Student: The target is a bacterial DksA C4-type domain-containing protein.

Target sequence: MMANPAWKPPLLRKGKEVAELLEAVLWGKEVDLACLPAPASPGEDPELRLRSFLEQIDRAIKAFDTDQYGRCECCGVDLDHLAMDQQPWLARCPAHTGRWAS

Starting binder: PSLEELLEELKKLVKESIGEDGENGEEKIKEFLEAFRILLYSDDEEAILRAKVALYKMDFSAEIFRLIREIVRLFRKRRQ

A model of the two together, with the target as the first chain:
Amino acid sequence: MMANPAWKPPLLRKGKEVAELLEAVLWGKEVDLACLPAPASPGEDPELRLRSFLEQIDRAIKAFDTDQYGRCECCGVDLDHLAMDQQPWLARCPAHTGRWAS
Amino acid sequence: PSLEELLEELKKLVKESIGEDGENGEEKIKEFLEAFRILLYSDDEEAILRAKVALYKMDFSAEIFRLIREIVRLFRKRRQ
């Protein structure tokens, strides 16, 4: 019972926003990607960025179903509540935010 | 175009997109139908978002997504 249910509504709103941006890109429209995490490299394909972030949001939503929300998906340590307030899609502690960690 | 015509075109395009997967085709069709039904009938914002995510993972063409959007719009308009 670690998850704060108050984090789910902002997570769902972000997911809806990202899904709408992805739809626009799939229709060939240019979109403002300022709300996304920084790309792994300059010029990263906007569609891939949007899909990746949407998948991260989806995993966070699914974590509510399995009582895993708010814990690092790699090691199980509780995530910082202040960080979760700002970025409810976080799934990893600082030690596991690299590409090596699943 | 009518809702029925759009549904026939969507069925054709989805079958063509999925049919290349062989063994996985039946499972993907079931996943598509489950997600599509949720888009048509559900009022639960979480369920709708999860259905959209499932569809985006299926690597469909932009035309399939256009058909899905228009069909859902017309279907929901009739319900109101």

Tutor: All structures and binding outcomes here are computed, not measured.

Student: Does editing the binder's glutamate 4 to arginine, tyrosine 56 to leucine and alanine 62 to glycine make it less effective?

Tutor: No, it is predicted to bind far more effectively, and becomes the running best. Leu56 keeps tyrosine's packing against target Leu22 and Leu54 and its backbone hydrogen bond to target Arg51, but trades target Leu26 for Ala19. Binder position 4 makes no lasting contact, and 62 only grazes the target. This variant alone cannot apportion the credit.

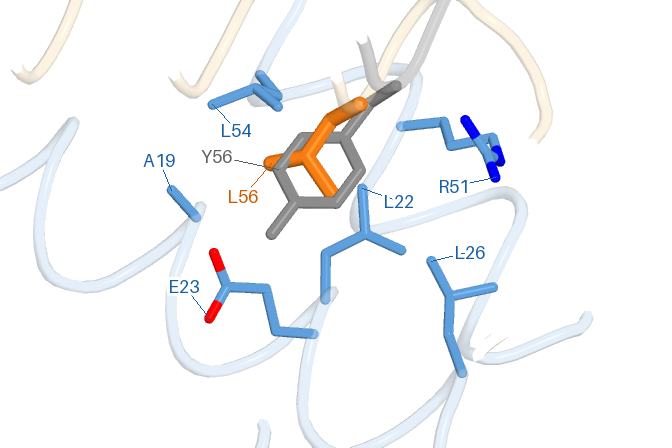
Tyrosine 56 to leucine beside target Ala19, Leu22, Leu26 and Leu54, with the old side chain gray, the new one orange and target residues blue. These views use one predicted model apiece and draw its polar contacts as dashes; the text goes by what most predictions agree on, which may be fewer bonds.

Student: After lysine 52 to arginine, does the binder attach better than before?

Tutor: Yes, it is predicted to attach better, and the edit is kept. On the binder's third helix, lysine only brushes target Glu23, whereas arginine forms salt bridges with both Glu20 and Glu23. Its broad charged group probably spans the two carboxylates more easily.

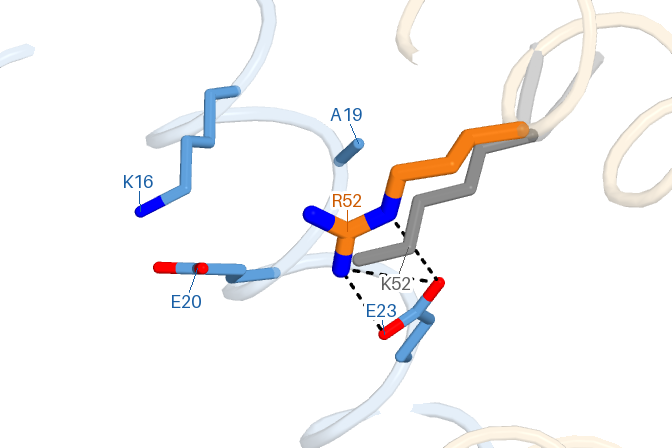
Lysine 52 to arginine, near target Glu20 and Glu23.

Student: Tell me whether glycine 62 to aspartate leaves binding better or worse than the running best.

Tutor: Far worse in the prediction, so glycine stays. Both residues merely skim target Leu26, though aspartate loses a faint touch on target Trp27, and binder Phe65 leaves target Glu23. These small shifts don't explain so large a drop.

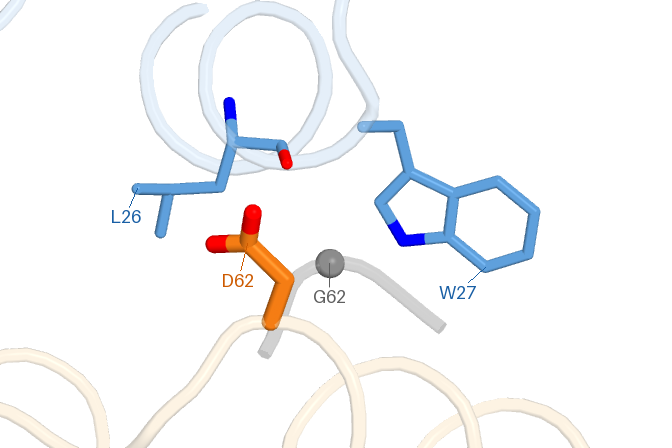
Glycine 62 to aspartate, beside target Leu26 and Trp27.

Student: With leucine 49 to glutamine, glycine 62 to methionine and glutamate 63 to phenylalanine, would binding suffer?

Tutor: Yes, predicted binding would suffer badly, and no reliable bound arrangement emerges. In the running best, Leu49 lies against target Leu12, Gly15 and Ile61, and Glu63 against target Trp27. Polar glutamine may suit that first, greasy patch poorly, but any of the edits could be responsible.

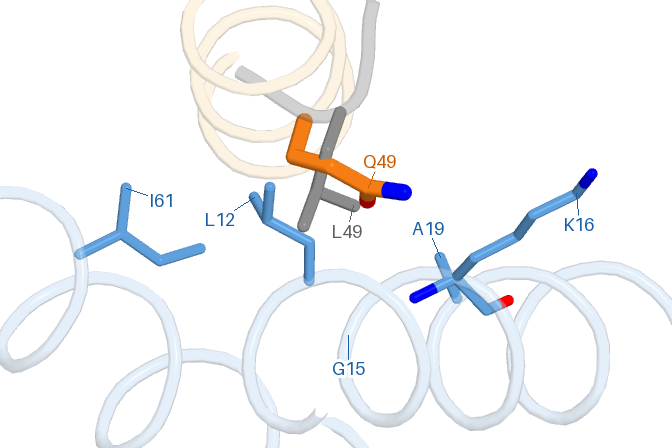
Leucine 49 to glutamine, with target Leu12, Gly15 and Ile61.

Student: Is it correct that the lysine 57 to threonine variant outperforms the running best?

Tutor: No, it is predicted to underperform by a wide margin. Lys57, on the binder's third helix, forms salt bridges with target Glu55 and Asp58, while threonine makes no lasting contact. Reaching that acidic pair seems to require a long, positive side chain.

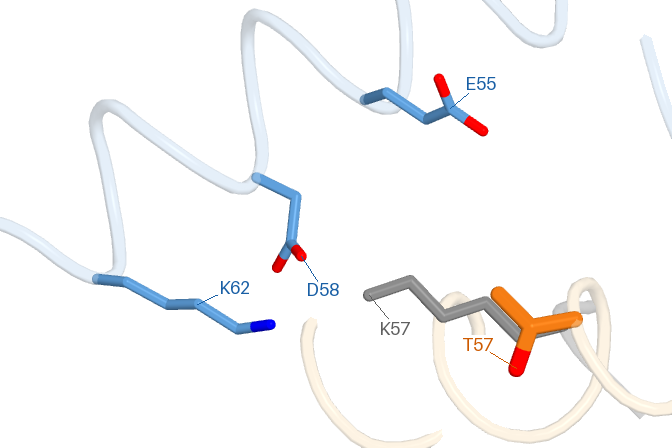
Lysine 57 to threonine, near target Glu55, Asp58 and Lys62.

Student: What is the expected outcome of glutamate 46 to aspartate, leucine 56 to tyrosine and arginine 66 to glutamine?

Tutor: Probably much diminished binding. The binder cannot be placed with confidence, so its new contacts are unknown. The edits put three interactions at risk together: Glu46's salt bridge to target Lys8, Leu56's hydrophobic packing, and Arg66's contact with target Trp27.

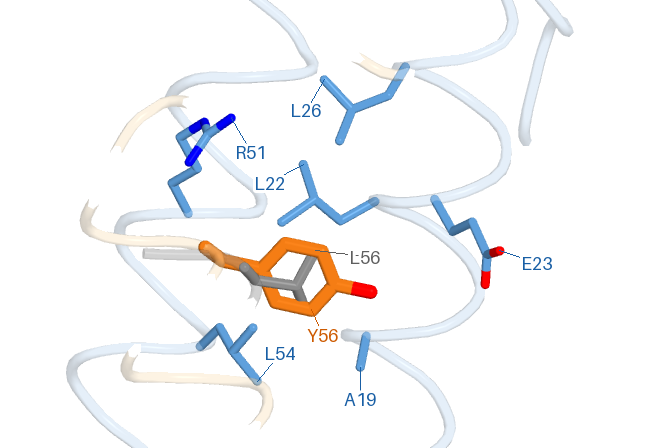
Leucine 56 to tyrosine, among target Ala19, Leu22 and Leu54.

Student: Do glutamate 45 to arginine, valine 53 to tryptophan and glutamate 63 to lysine render the binder less effective?

Tutor: Yes, far less effective, as modelled. Val53 rests on target Leu54 and Asp58; tryptophan leaves Asp58 and spreads to target Leu12, Gly15, Ile57 and Ile61. Meanwhile, Arg45 brings positive charge near target Lys16, Lys63 loses target Trp27, and Arg52 loses target Glu20. Crowding or repulsion may outweigh the added packing.

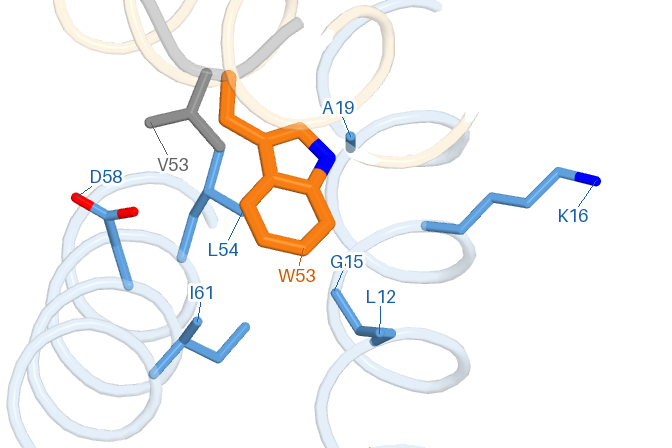
Valine 53 to tryptophan, with target Leu12, Leu54, Asp58 and Ile61.

Student: Could you say whether the binder attaches better after leucine 56 to tyrosine alone?

Tutor: No, it is predicted to attach far less well. Tyrosine keeps leucine's contacts and adds target Leu26, but the salt bridges from Arg52 to target Glu20 and from Lys57 to target Glu55 disappear. The larger ring may shift the helix. This also suggests that leucine contributes to the first variant's gain.

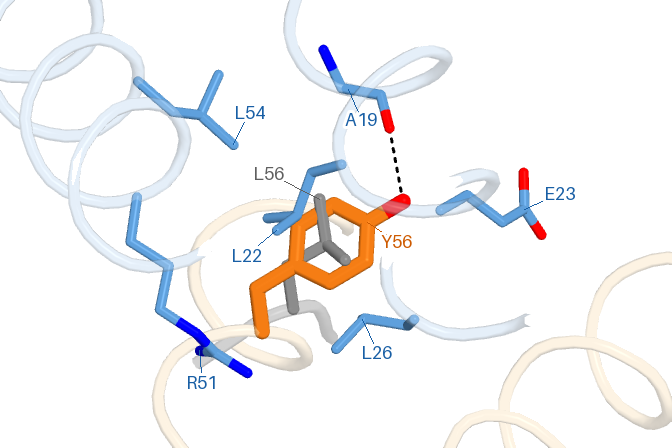
Leucine 56 to tyrosine, beside target Leu22, Leu26 and Leu54.

Student: Do glutamate 46 to lysine, leucine 56 to valine and phenylalanine 65 to lysine leave binding better or worse?

Tutor: Far worse by prediction, with no dependable complex to inspect. Lys46 reverses the charge that pairs with target Lys8, Val56 shortens a packing side chain, and Lys65 replaces a ring lying on target Glu23 and Leu26. Each could plausibly hurt.

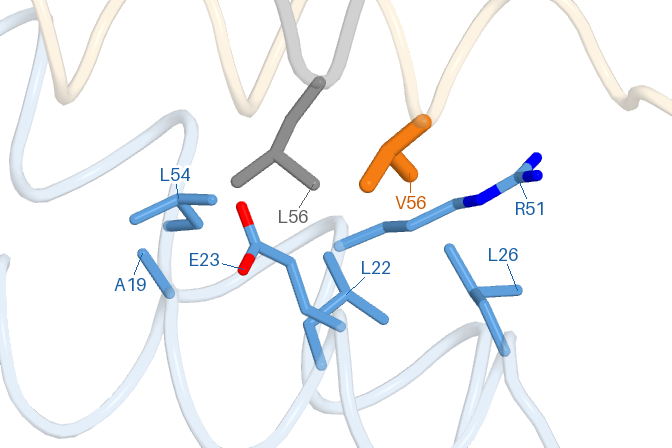
Leucine 56 to valine, among target Ala19, Leu22 and Leu54.

Student: Would binding suffer with glutamate 46 to histidine, leucine 56 to threonine and arginine 66 to asparagine?

Tutor: Yes, computed binding would suffer greatly. His46 hydrogen bonds to target Asp65 but gives up the salt bridge with Lys8. Thr56 still packs against target Leu22 but loses Ala19 and Leu54, while Asn66 stays on target Trp27. The losses at 46 and 56 are likely causes, though neither is isolated.

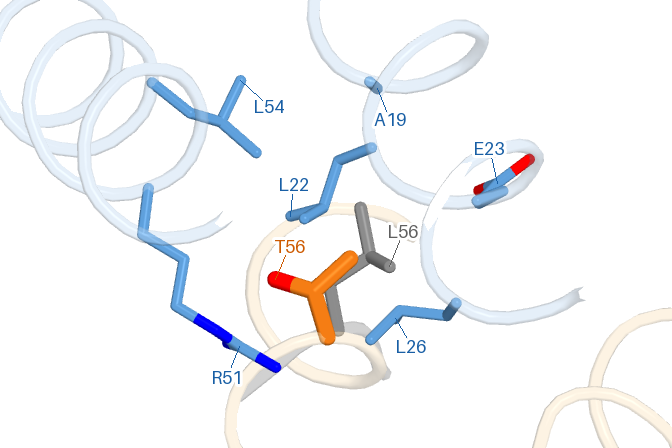
Leucine 56 to threonine, near target Ala19, Leu22 and Leu54.

Student: Is it correct that leucine 56 to valine, by itself, outperforms the running best?

Tutor: No, its predicted binding falls far short. Valine retains target Leu22 and the backbone bond to Arg51, but no longer reaches Ala19 or Leu54. Taken with tyrosine, this suggests a site sensitive to size and shape, which valine underfills. Leucine stays.

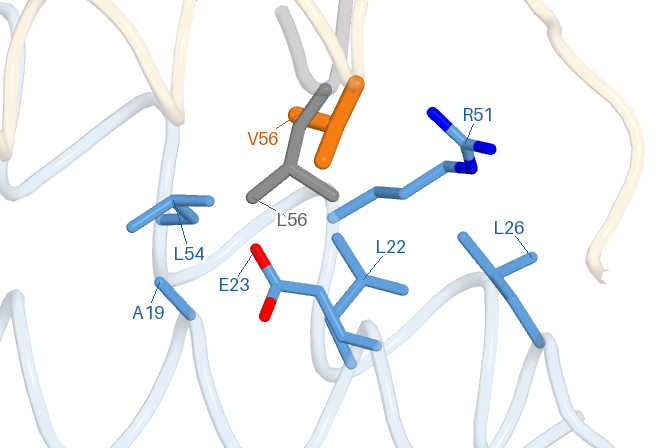
Leucine 56 to valine, with target Ala19, Leu22, Arg51 and Leu54.

Student: What should I expect from glutamate 46 to lysine, arginine 52 to leucine and lysine 57 to glycine?

Tutor: Probably greatly diminished binding, and the prediction settles on no trustworthy placement. The replaced residues supply salt bridges to target Lys8, Glu20, Glu23, Glu55 and Asp58, so much of the charge matching presumably goes at once. Glycine may also loosen the helix.

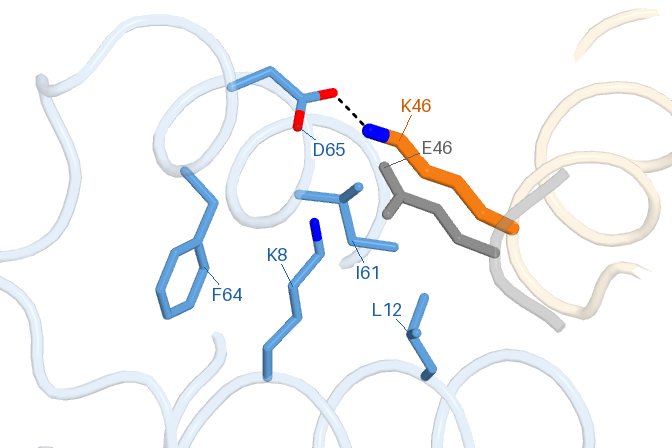
Glutamate 46 to lysine, near target Lys8, Leu12 and Phe64.

Student: Do leucine 7 to threonine, valine 53 to isoleucine and arginine 66 to phenylalanine make the binder less effective?

Tutor: No, it is predicted to be more effective, and becomes the running best. Ile53 keeps valine's contacts with target Leu54 and Asp58, and Phe66 takes arginine's place on target Trp27. Position 7, in the binder's first helix, has no stable target contact either way. Fuller packing or aromatic pairing could help, but their effects cannot be separated.

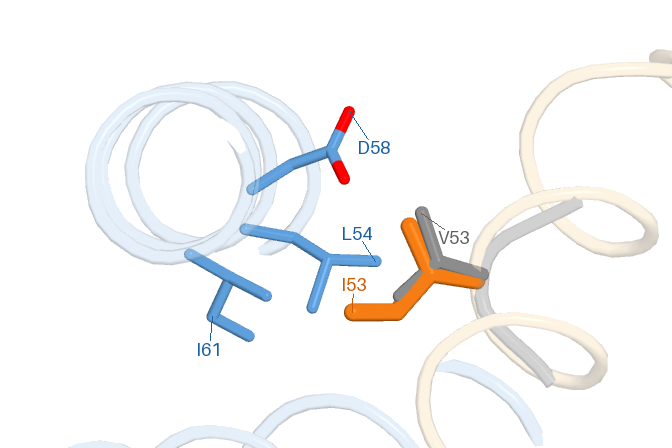
Valine 53 to isoleucine, beside target Leu54, Asp58 and Ile61.

Student: Does the binder attach better after arginine 73 to serine?

Tutor: No, predicted attachment is about as before, and the edit is not kept. Neither side chain at this fourth-helix position holds a contact with the target, which probably explains the indifference.

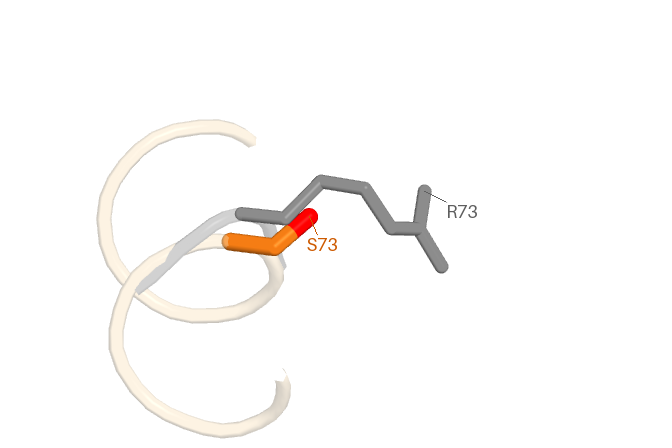
Arginine 73 to serine, with no target residue near enough to draw.

Student: Tell me whether leucine 49 to glutamate, leucine 56 to glutamate and phenylalanine 65 to asparagine leave binding better or worse.

Tutor: Far worse, as computed, with no convincing bound structure. The original side chains cover target residues including Leu12, Leu22, Leu26 and Leu54. Burying charged or polar groups there would cost them their contact with water for little return, a likely reason for the combined loss.

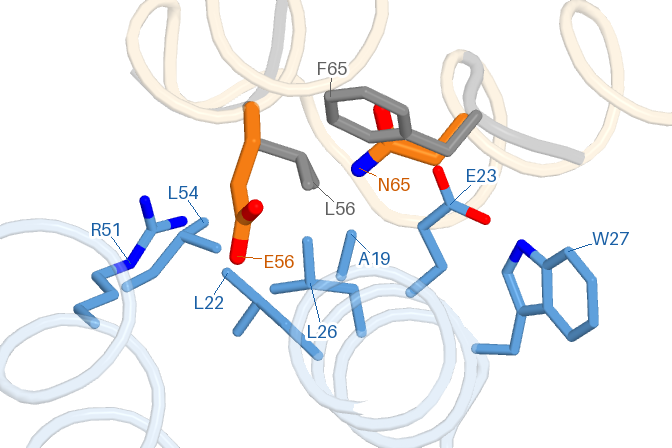
Leucine 56 to glutamate and phenylalanine 65 to asparagine, laid onto the earlier design's pose near target Leu22, Glu23, Leu26 and Leu54.

Student: With valine 14 to alanine, aspartate 59 to glycine and phenylalanine 65 to isoleucine, would binding suffer?

Tutor: No, predicted binding would actually improve, and all three edits carry forward. On the fourth helix, Ile65 keeps target Glu23 and exchanges Leu26 for Trp27, while binder Arg69 gains packing on that same glutamate. Loop residue 59 loses a glancing touch on target Arg51, and position 14 remains out of contact. No single edit can be credited.

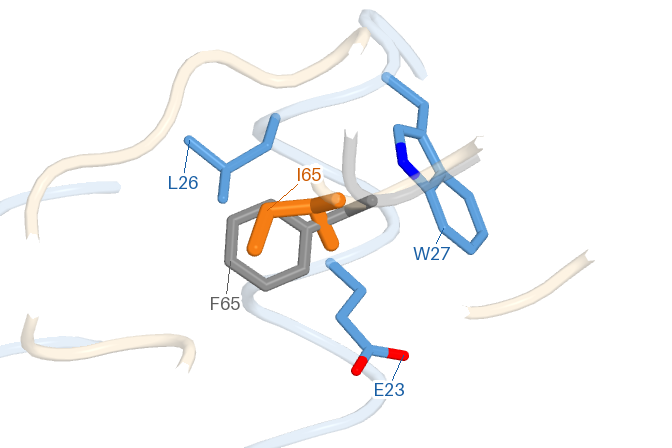
Phenylalanine 65 to isoleucine, with target Glu23, Leu26 and Trp27.

Student: Is it correct that the variant with glutamate 46 to glutamine, leucine 56 to phenylalanine and arginine 69 to glutamate outperforms the running best?

Tutor: No, it is predicted to underperform. Gln46 replaces the salt bridge to target Lys8 with a hydrogen bond, and Phe56 adds target Leu26 to leucine's contacts. Glu69 loses target Trp27 and sets a negative charge beside target Glu23. Poorer charge pairing or the ring's bulk may be responsible.

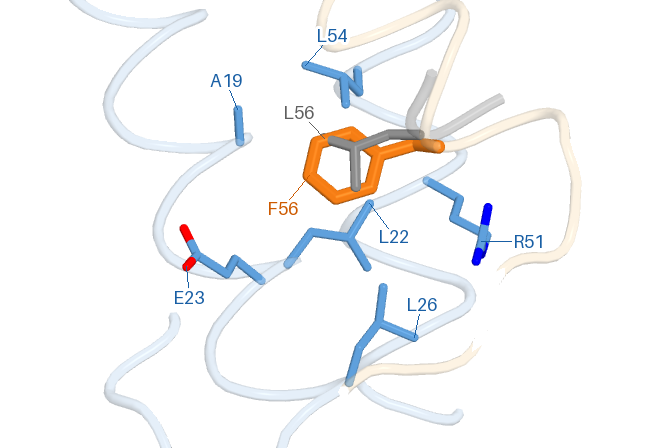
Leucine 56 to phenylalanine, among target Ala19, Leu22, Leu26 and Leu54.

Student: What is the expected outcome of arginine 50 to tryptophan?

Tutor: Probably diminished binding, so arginine stays. From the third helix, Arg50 forms a salt bridge with target Asp65, lies against target Ile61 and hydrogen bonds to its backbone. Tryptophan makes no lasting contact, suggesting that bulk cannot replace arginine's charge and flexible reach.

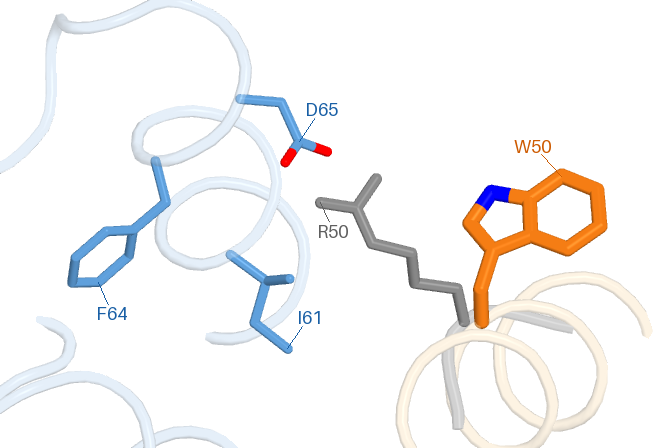
Arginine 50 to tryptophan, near target Ile61, Phe64 and Asp65.

Student: Which design is best overall?

Tutor: The variant that introduces Ala14, Gly59 and Ile65, which also carries Arg4, Thr7, Arg52, Ile53, Leu56, Gly62 and Phe66. It is predicted to bind far better than the start, with a confidently modelled interface.

Its sequence: PSLRELTEELKKLAKESIGEDGENGEEKIKEFLEAFRILLYSDDEEAILRARIALLKMGFSGEIIFLIREIVRLFRKRRQ

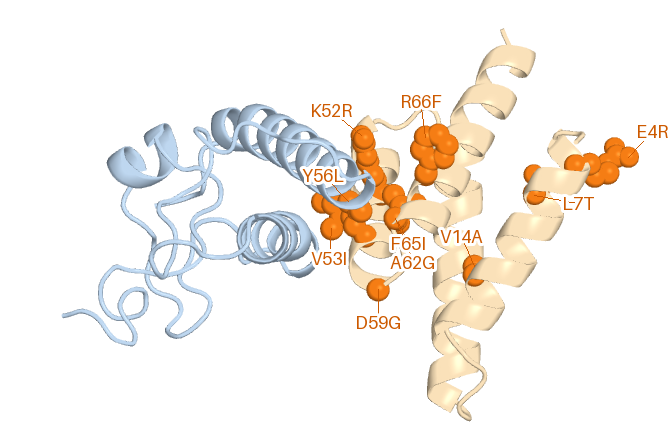
The whole final complex, with the target pale blue, the binder pale orange and side chains that differ from the start as orange spheres.

Student: What does this target want from a binder?

Tutor: The predictions favor a third helix with a hydrophobic centre and matched charges around it. Leu49 covers target Leu12 and Gly15, Ile53 meets target Leu54, and Leu56 fits among target Ala19, Leu22 and Leu54. Around them, Arg50 pairs with target Asp65, Arg52 with target Glu20 and Glu23, and Lys57 with target Glu55 and Asp58, while acidic Glu46 meets target Lys8. On the fourth helix, they favor tiny Gly62, hydrophobic Ile65 and Phe66, and Arg69, all around target Trp27.

Single edits support the choices at binder positions 50, 52, 56, 57 and 62; the rest rely on combined edits and contacts. The predictions disfavor smaller or aromatic residues at 56, aspartate at 62, polar groups on the hydrophobic face, and removing or reversing paired charges. Added contacts are no guarantee of better predicted binding, especially when salt bridges are lost alongside them.